Engineer: The surface our antibody Fv covers is a largely hydrophobic helical face, with neighbouring loops and a short strand, on an HTH HARE-type domain-containing protein from Sphingomonas sp. Leaf208.

The target, possibly one domain of that protein, is: MLDGCGTDNRNDLLIIAIEALLESGKYTGRDIVSAAVALGFKASHAGAILNANRGGNPARHRWQRGVEGVYYLHPVKMAA

The starting Fv, numbered sequentially along each chain, is: VH: QVQLQQPGTDLVKPGASVKLSCKASGYTFIFAVFHWVKQRPGQGLEWIGNILPFFGNTNQNEKFKNKATLTVDKSSSTAYMHLSSLTSEDSAVYYCAISRRGFGYWGQGTTLTVSS VL: DIVMTQSQKFMSTSVGDRVSVTCKASQNVYNNLAWYQQKPGQSPKALIYSASYRYSGVPDRFTGSGSGTDFTLTISDVQSEDLTEYFCEQHSGGSSTFGGGTKLEIK

Folding the sequences together gives this model.
Amino acid sequence: MLDGCGTDNRNDLLIIAIEALLESGKYTGRDIVSAAVALGFKASHAGAILNANRGGNPARHRWQRGVEGVYYLHPVKMAA
Amino acid sequence: QVQLQQPGTDLVKPGASVKLSCKASGYTFIFAVFHWVKQRPGQGLEWIGNILPFFGNTNQNEKFKNKATLTVDKSSSTAYMHLSSLTSEDSAVYYCAISRRGFGYWGQGTTLTVSS
Amino acid sequence: DIVMTQSQKFMSTSVGDRVSVTCKASQNVYNNLAWYQQKPGQSPKALIYSASYRYSGVPDRFTGSGSGTDFTLTISDVQSEDLTEYFCEQHSGGSSTFGGGTKLEIK
């Protein structure tokens, strides 16, 4: 499914995929990594992307880890 | 612009099955989170579940676990809901929707009538 | 399951008034709360996401407020087209549940 993507494309693809996953439901870091591995990503790569985009600043980070390790998307004003 | 196209009506007999469709346009299909919502006449809204085309996984209301099966066809940009063992309790309007922090995009709904 | 309660099924109001529709969650849903409008024979229309942000094209007279368990949709300067039904919806726990709805009627 993910053949032909470069490293930057695979990083971007994984970010977009994680955002869709977090939009759909309640997932821990383990759940997210497992979902990515099922699609052919290495666990270490998925973990690195998950961590690199995690943080408390919605201007800089795409998601945050909340209570009991459950990830959530930052609330952002959507474009028209 | 995002559009979710659903057939307007479907009439089926008790005990049969039906496959409801939701064709999406104006949105990148594989990154959408598709939802299905039931509304019986004069009643509120009931979430059935969602499906993520990219991952292929579903999240589903336990009430509908044995009633509804959610699938997608990426080549036609269409989400499907299969309803089995139909009874009069399944007569309702069924909406598809795409979520962006809430259900921002809705289809016009399919009115399903289960009648002898 | 998280239960969403809209305790007022019907509310009477007049054009030009300010009205507030309430919604209570059975447990903390944080800001994972949306409001919808539904006119007879139509699909729901999204008004508010993340408790307080308006969807594109939604008039400024619609305001969402609250967090956690207690949420309010306020309509200022009510217009005749606003005299219809409103639902809250939560999506905090990996599933979605809707409130029972509140119908605004002319006084």

Analyst: Every structure and binding verdict here is computed, with no experiment behind it. Each trial mutates the baseline, the best design so far. Binder residues carry a VH or VL label, and the others belong to the target.

Engineer: For binding, is VH F31P, in CDR-H1, an upgrade or a downgrade?

Analyst: A large predicted downgrade. VH F31 rests against L13 and I16, and the proline variant has no reliable placement on the target. Proline probably sacrifices that hydrophobic cover and may also distort the loop.

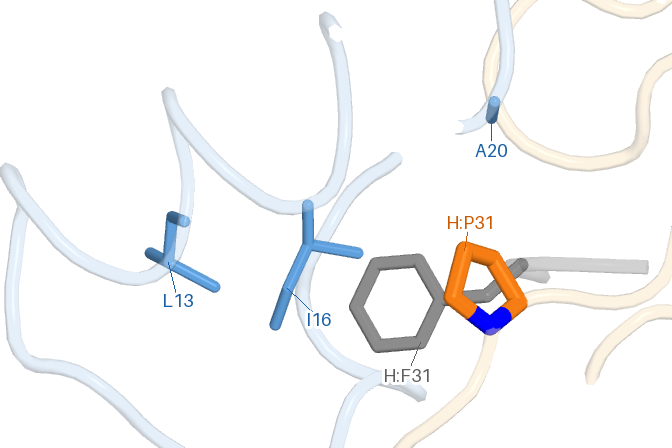
VH F31P near L13, I16 and A20, with the old side chain gray, the new one orange and target residues blue. In every panel, a dashed line is a polar contact in that particular model; the discussion ignores those that don't recur across predictions.

Engineer: Would the Fv bind better or worse after VH S99R, in CDR-H3?

Analyst: Better, by prediction. Serine hydrogen-bonds to E23 and lies against it, while arginine bonds to its backbone. VH N59 also gains a hydrogen bond to S24, though VL contacts with M78 and A80 fall away. A long, positive side chain plausibly suits this acidic spot. VH S99R enters the baseline.

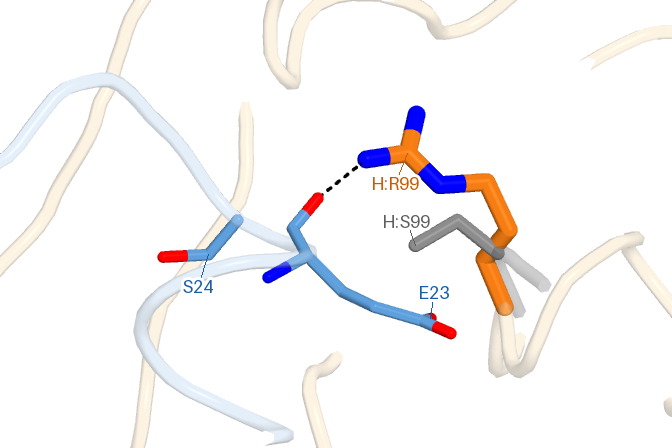
VH S99R with E23 and S24.

Engineer: Would you expect VL N32Y, in CDR-L1, to destabilise the complex?

Analyst: Yes, the complex is likely destabilised. Asparagine has no consistent target contact, and tyrosine only grazes Y72 and L73. Contacts appear elsewhere with C5 and A80, so the contacts don't explain the decline. The baseline stands.

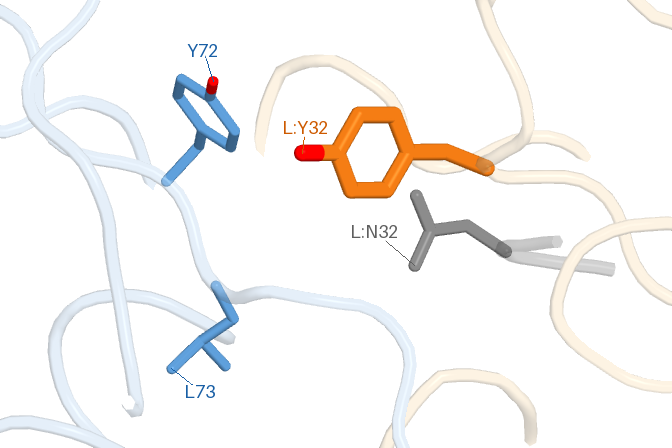
VL N32Y with Y72 and L73.

Engineer: Could VH R100W, in CDR-H3, cost the Fv some grip?

Analyst: Yes, the predicted grip loosens. Arginine just brushes E23, whereas tryptophan lies against both E19 and E23, and VH N59 loses its bond to S24. Covering acidic side chains with a neutral ring, while removing a positive charge, is probably a poor exchange.

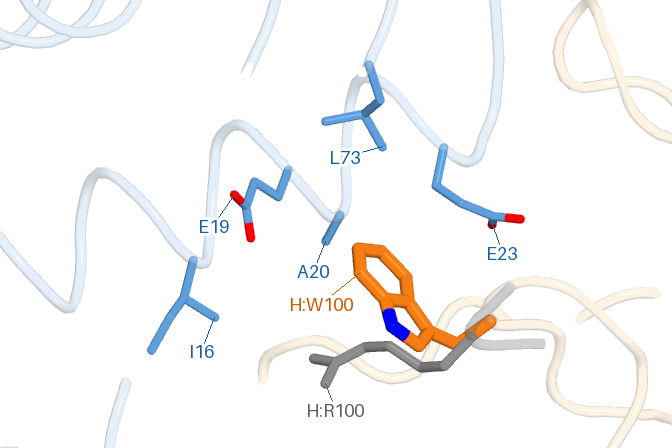
VH R100W with I16, E19, A20, E23 and L73.

Engineer: With VH V33F, VH F55V and VH R101S, one in each heavy-chain CDR, is the binder stronger or weaker than the baseline?

Analyst: Much weaker in the prediction, with no dependable bound arrangement. In the baseline, VH V33 touches A20, VH F55 covers A17, L21, A35 and L39, and the backbone of VH R101 bonds to E23. Crowding, lost hydrophobic cover and lost charge are all plausible causes, but they can't be separated.

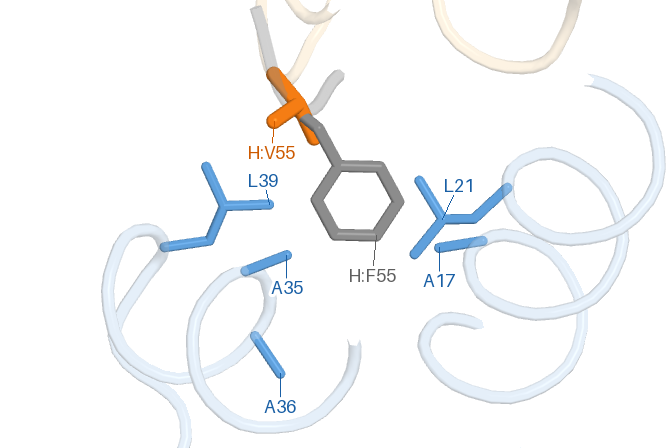
VH F55V, with the variant laid onto the earlier design's pose, near A17, L21, A35 and L39.

Engineer: Is VH F54M, in CDR-H2, an upgrade or a downgrade?

Analyst: A predicted upgrade. Methionine keeps phenylalanine's contacts with A17 and L39 but gives up L2. Nearby, VH F31 reaches C5, VH N50 meets S24 and VH L52 meets A20, although VH N59 lets go of Y27. A flexible hydrophobic chain may let its neighbours settle closer than a rigid ring does. VH F54M is carried forward.

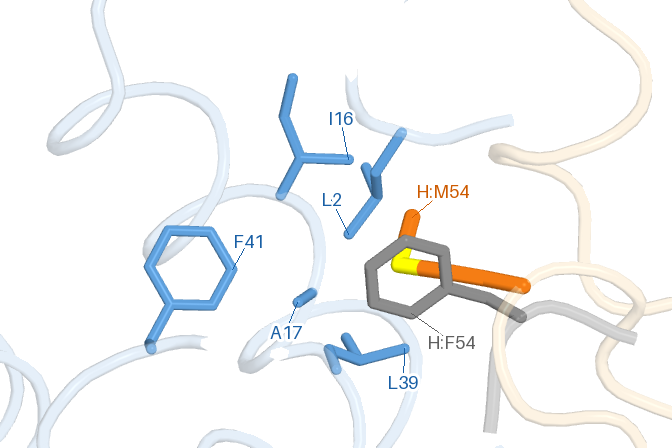
VH F54M with L2, I16, A17, L39 and F41.

Engineer: Would binding be better or worse after VH F55L, next door?

Analyst: Neither, it should be similar. Leucine holds A35 and L39 but no longer reaches A17 or L21. VH F31 trades L13 for L2, A17 and A20, perhaps offsetting that and smaller losses nearby. The ring appears dispensable, but the baseline is unchanged.

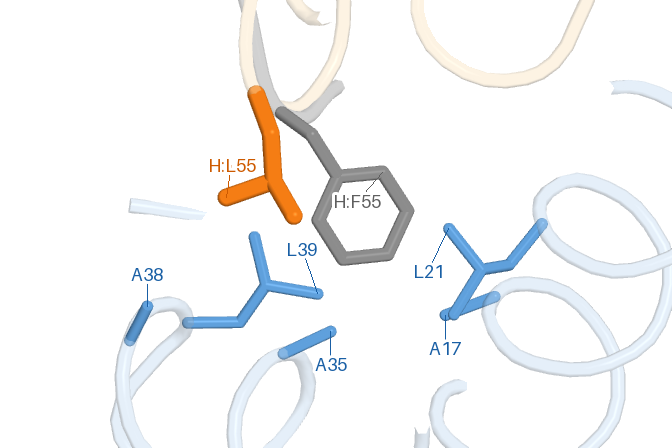
VH F55L with A17, L21, A35, A38 and L39.

Engineer: Would you expect VL S95R, in CDR-L3, to destabilise the complex?

Analyst: No, stability likely stays the same. Neither serine nor arginine makes lasting contact with the target, so the added charge presumably has no partner. It isn't kept.

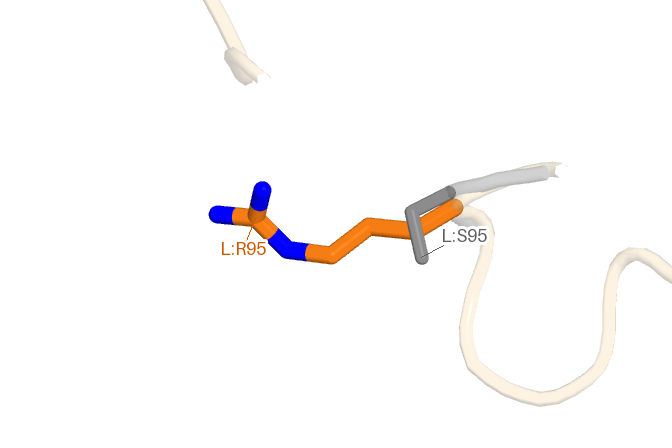
VL S95R, with no target residue close enough to draw.

Engineer: Could VH M54I and VH F55L, with VL Y30G in CDR-L1, cost some grip?

Analyst: Yes, the modelled grip loosens sharply. VH I54 keeps only L39, VH L55 keeps only A35, and VL G30 loses tyrosine's faint touch on V67. The salt bridge from VH R99 to E23 also goes. Since VH F55L alone is tolerated, suspicion falls on the other mutations or the combination, which may leave the hydrophobic patch underfilled.

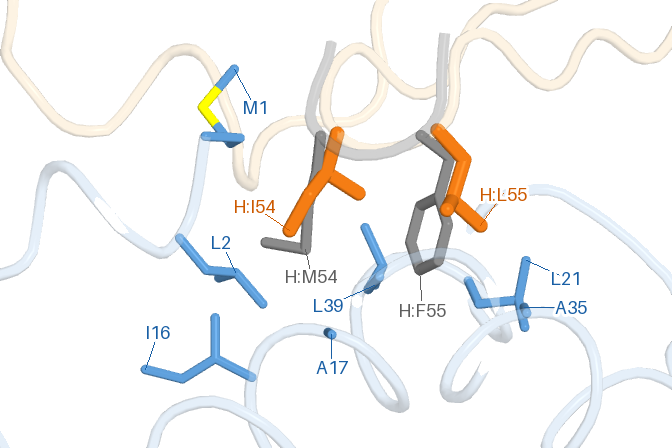
VH M54I and VH F55L near A17, L21, A35 and L39.

Engineer: Does VL S50F, in CDR-L2, make a stronger binder or a weaker one?

Analyst: A far weaker one, as predicted. Serine sits against P75, and phenylalanine adds H74. But VH R99 loses its hydrogen bond to E23, VH R101 its salt bridge there, and VH R100 its contact with M78. A new bond from VL H91 to the E23 backbone apparently can't compensate. The ring may be pushing the target away from CDR-H3.

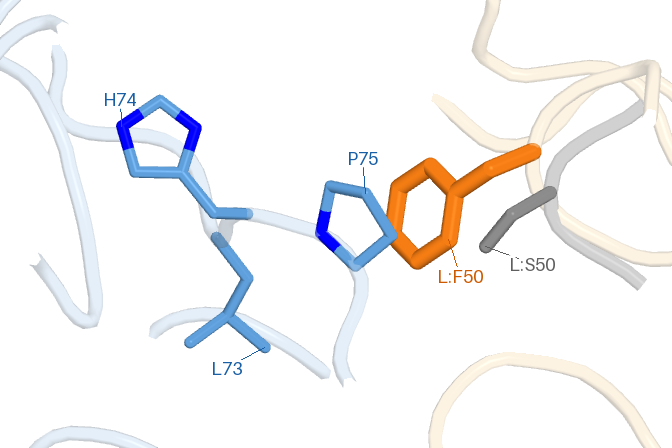
VL S50F with L73, H74 and P75.

Engineer: Is the combination of VL Y49K, VL S50L and VL Y55K, in and beside CDR-L2, an upgrade or a downgrade?

Analyst: A predicted downgrade. The framework residue VL Y49 lies along V76, K77 and M78, bonding to the backbone of V76 and M78, whereas lysine scarcely reaches V76. VL L50 moves from P75 to V76, VL K55 loses a light touch on M78, and the VH R101 salt bridge to E23 disappears. Losing the VL Y49 ring is a plausible cause, though it isn't isolated.

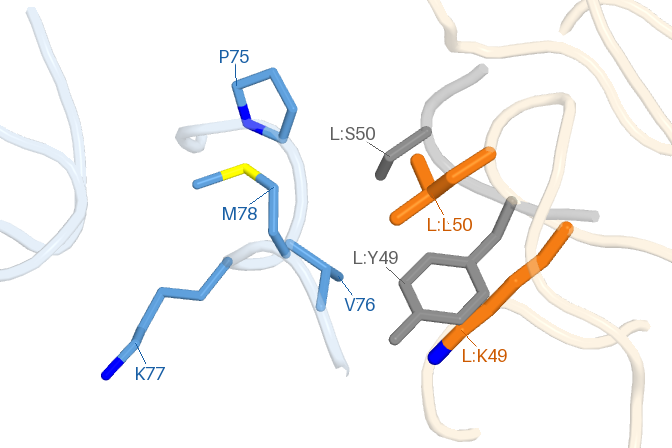
VL Y49K and VL S50L with P75, V76, K77 and M78.

Engineer: Would binding be better or worse after VH V33Y, VL Y49R and VL S50I?

Analyst: Far worse, apparently, with no convincing binding mode predicted. The baseline has VH V33 against A20 and S24, VL Y49 along V76 to M78, and VL S50 on P75. Tyrosine may be too big for valine's place against the helix, but either VL mutation could also be responsible.

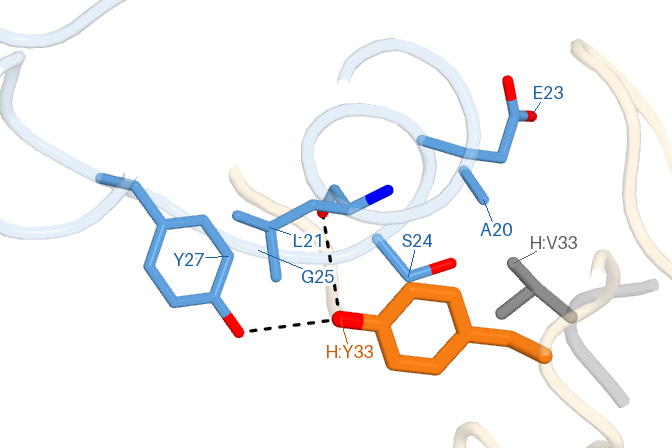
VH V33Y near A20, L21, E23, S24 and Y27.

Engineer: Would you expect VL N32Y to destabilise the complex now that the baseline carries VH F54M?

Analyst: No, this time stability likely stays the same. Where asparagine makes no regular contact, tyrosine now hydrogen-bonds to the L73 backbone. Other VL contacts with P75, V76 and A80 lapse, which may cancel the gain. The baseline stays as it is.

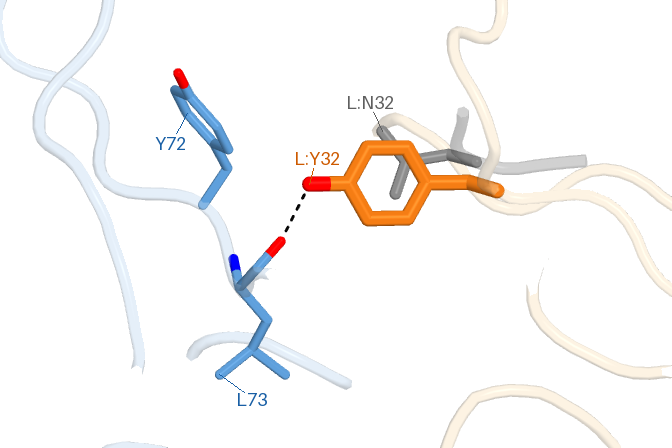
VL N32Y with Y72 and L73.

Engineer: Could VH I30Y, VH L52Y and VL G93E, in CDR-H1, CDR-H2 and CDR-L3, cost some grip?

Analyst: Yes, a great deal of the predicted grip. VH Y30 abandons isoleucine's contacts with M1 and C5. VH Y52 keeps A20 and L21 and bonds to the A17 backbone, but loses S24. VL E93 rests on K26 without glycine's backbone hydrogen bond to it. The Fv shifts, breaking the VH N57 bond to Y27 and the VH R99 salt bridge to E23. Extra bulk against the helix could explain that, though no single mutation can be blamed.

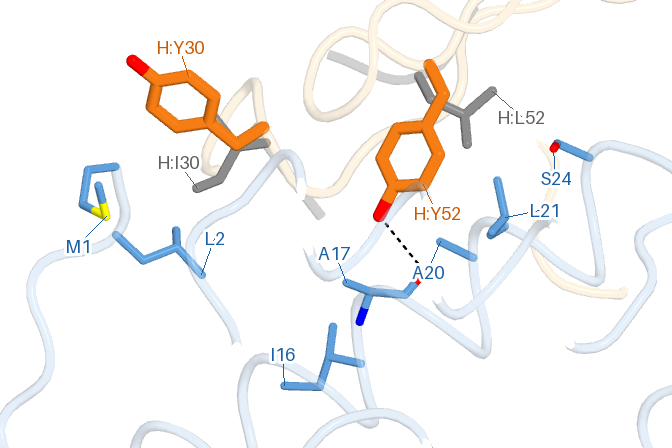
VH L52Y and VH I30Y near M1, A17, A20, L21 and S24.

Engineer: Do VH I30F, VH F55L and VL N32Y together make a stronger binder or a weaker one?

Analyst: A stronger one, by prediction. VH F30 leaves M1 and C5 for L39. VH L55 covers A35, A38 and L39, while VH M54 picks up L21 and VH F31 picks up A17, both vacated by the old ring. VL Y32 bonds to the L73 backbone, and VH N59 regains Y27, though some contacts with P75, K77 and M78 go. The hydrophobic side chains seem to share the patch better. VH I30F is never tried alone, so the credit belongs to the set, which becomes the baseline.

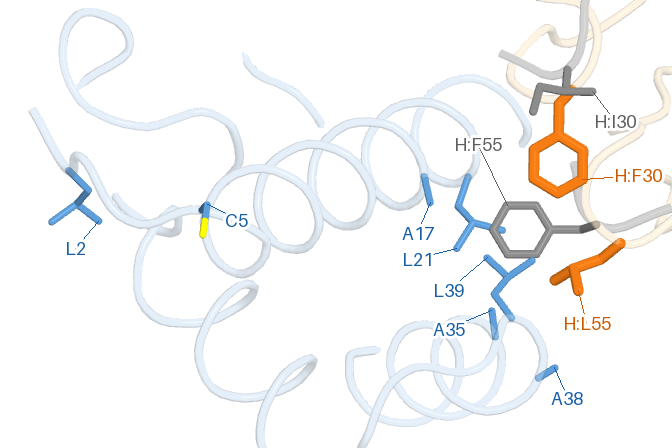
VH F55L and VH I30F near A17, L21, A35, A38 and L39.

Engineer: Are VL H91Y, VL S92Y and VL S96G, all in CDR-L3, an upgrade or a downgrade?

Analyst: Neither; the prediction is a sideways move. None of the original residues engages the target consistently, and afterwards only VL Y92 skims Y72. VH R101 gains a salt bridge to E19 while VH R99 loses its bond to E23, so the indirect effects may balance. The set isn't kept.

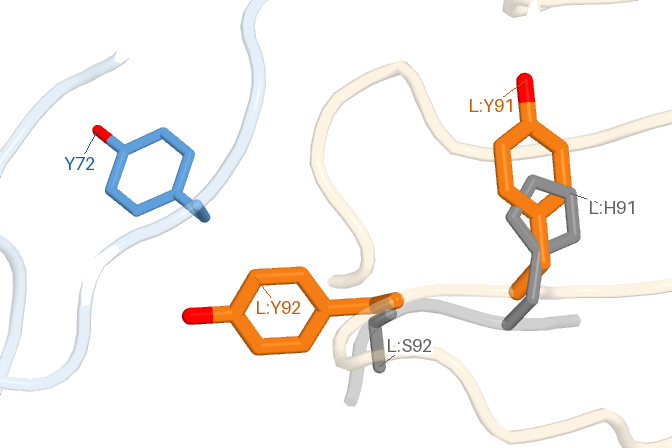
VL S92Y and VL H91Y with Y72.

Engineer: Would binding be better or worse after VH M54L?

Analyst: Worse, according to the prediction. Leucine retains A17 and L39 but misses methionine's contact with L21. VH F30 also comes off L39, and VH L52 off S24. Methionine's unbranched chain probably fits among these neighbours more easily, so it stays.

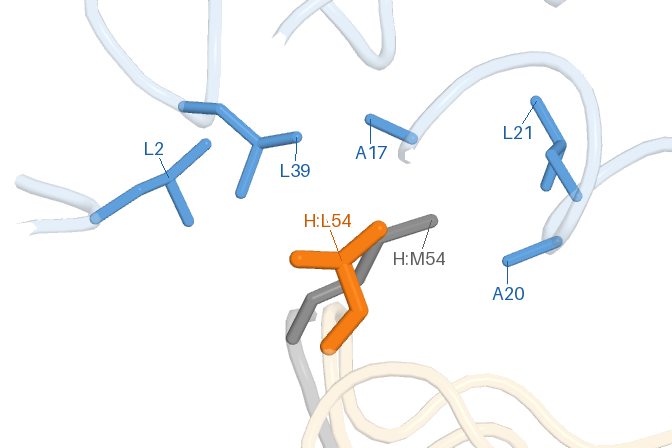
VH M54L with L2, A17, A20, L21 and L39.

Engineer: Would you expect VL Y32I, VL S50L and VL G93P to destabilise the complex?

Analyst: No, stability is likely unchanged. Isoleucine forfeits tyrosine's bond to L73, but VL L50 sits more firmly on P75 than serine does, and VL P93 settles on G25, which glycine only brushes. Hydrogen bonds to S24 appear as others to E23 and Y27 vanish. It looks like an even trade, and the baseline stands.

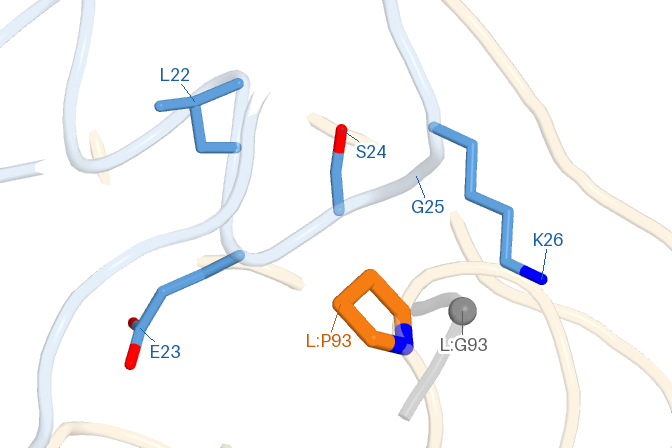
VL G93P near E23, S24, G25 and K26.

Engineer: Which design comes out best overall?

Analyst: The one carrying VH I30F, VH F54M, VH F55L, VH S99R and VL N32Y. It has a confidently modelled interface and is predicted to bind far better than the start.

Its sequence is: VH: QVQLQQPGTDLVKPGASVKLSCKASGYTFFFAVFHWVKQRPGQGLEWIGNILPMLGNTNQNEKFKNKATLTVDKSSSTAYMHLSSLTSEDSAVYYCAIRRRGFGYWGQGTTLTVSS VL: DIVMTQSQKFMSTSVGDRVSVTCKASQNVYNYLAWYQQKPGQSPKALIYSASYRYSGVPDRFTGSGSGTDFTLTISDVQSEDLTEYFCEQHSGGSSTFGGGTKLEIK

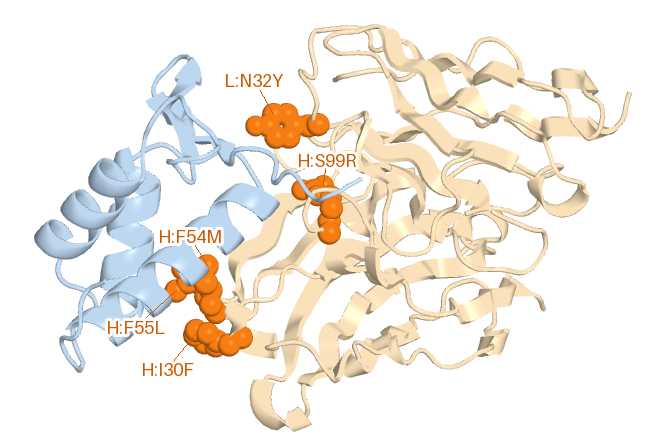
The whole final complex, with the target pale blue, the binder pale orange and side chains that differ from the start as orange spheres.

Engineer: What does this target want from a binder?

Analyst: The predictions favor fitted hydrophobic cover on the helices: VH F31 over L13, I16 and A17, compact VH V33 and VH L52 around A20, L21 and S24, and VH F30, VH M54 and VH L55 around L39. At VH 54, flexible methionine does better than phenylalanine or leucine.

Beside that patch, they favor polar partners. VH N50, VH N57 and VH N59 hydrogen-bond to S24 and Y27. VH R99 bonds to the E23 backbone, while VH R100 forms salt bridges to E19 and E23, and VH R101 to E23. Along the strand and following loop, tyrosines at VL 32 and VL 49 reach the backbone of L73 and M78, though VL Y32 brings no gain alone.

They disfavor proline at VH 31, tryptophan at VH 100 and phenylalanine at VL 50, where leucine is tolerated in one combination. Aromatics at VH 33 or VH 52 and positive residues at VL 49 are suspect too, though seen only alongside other mutations. An added contact is not favored when it costs the network around E23 and S24 without replacing it.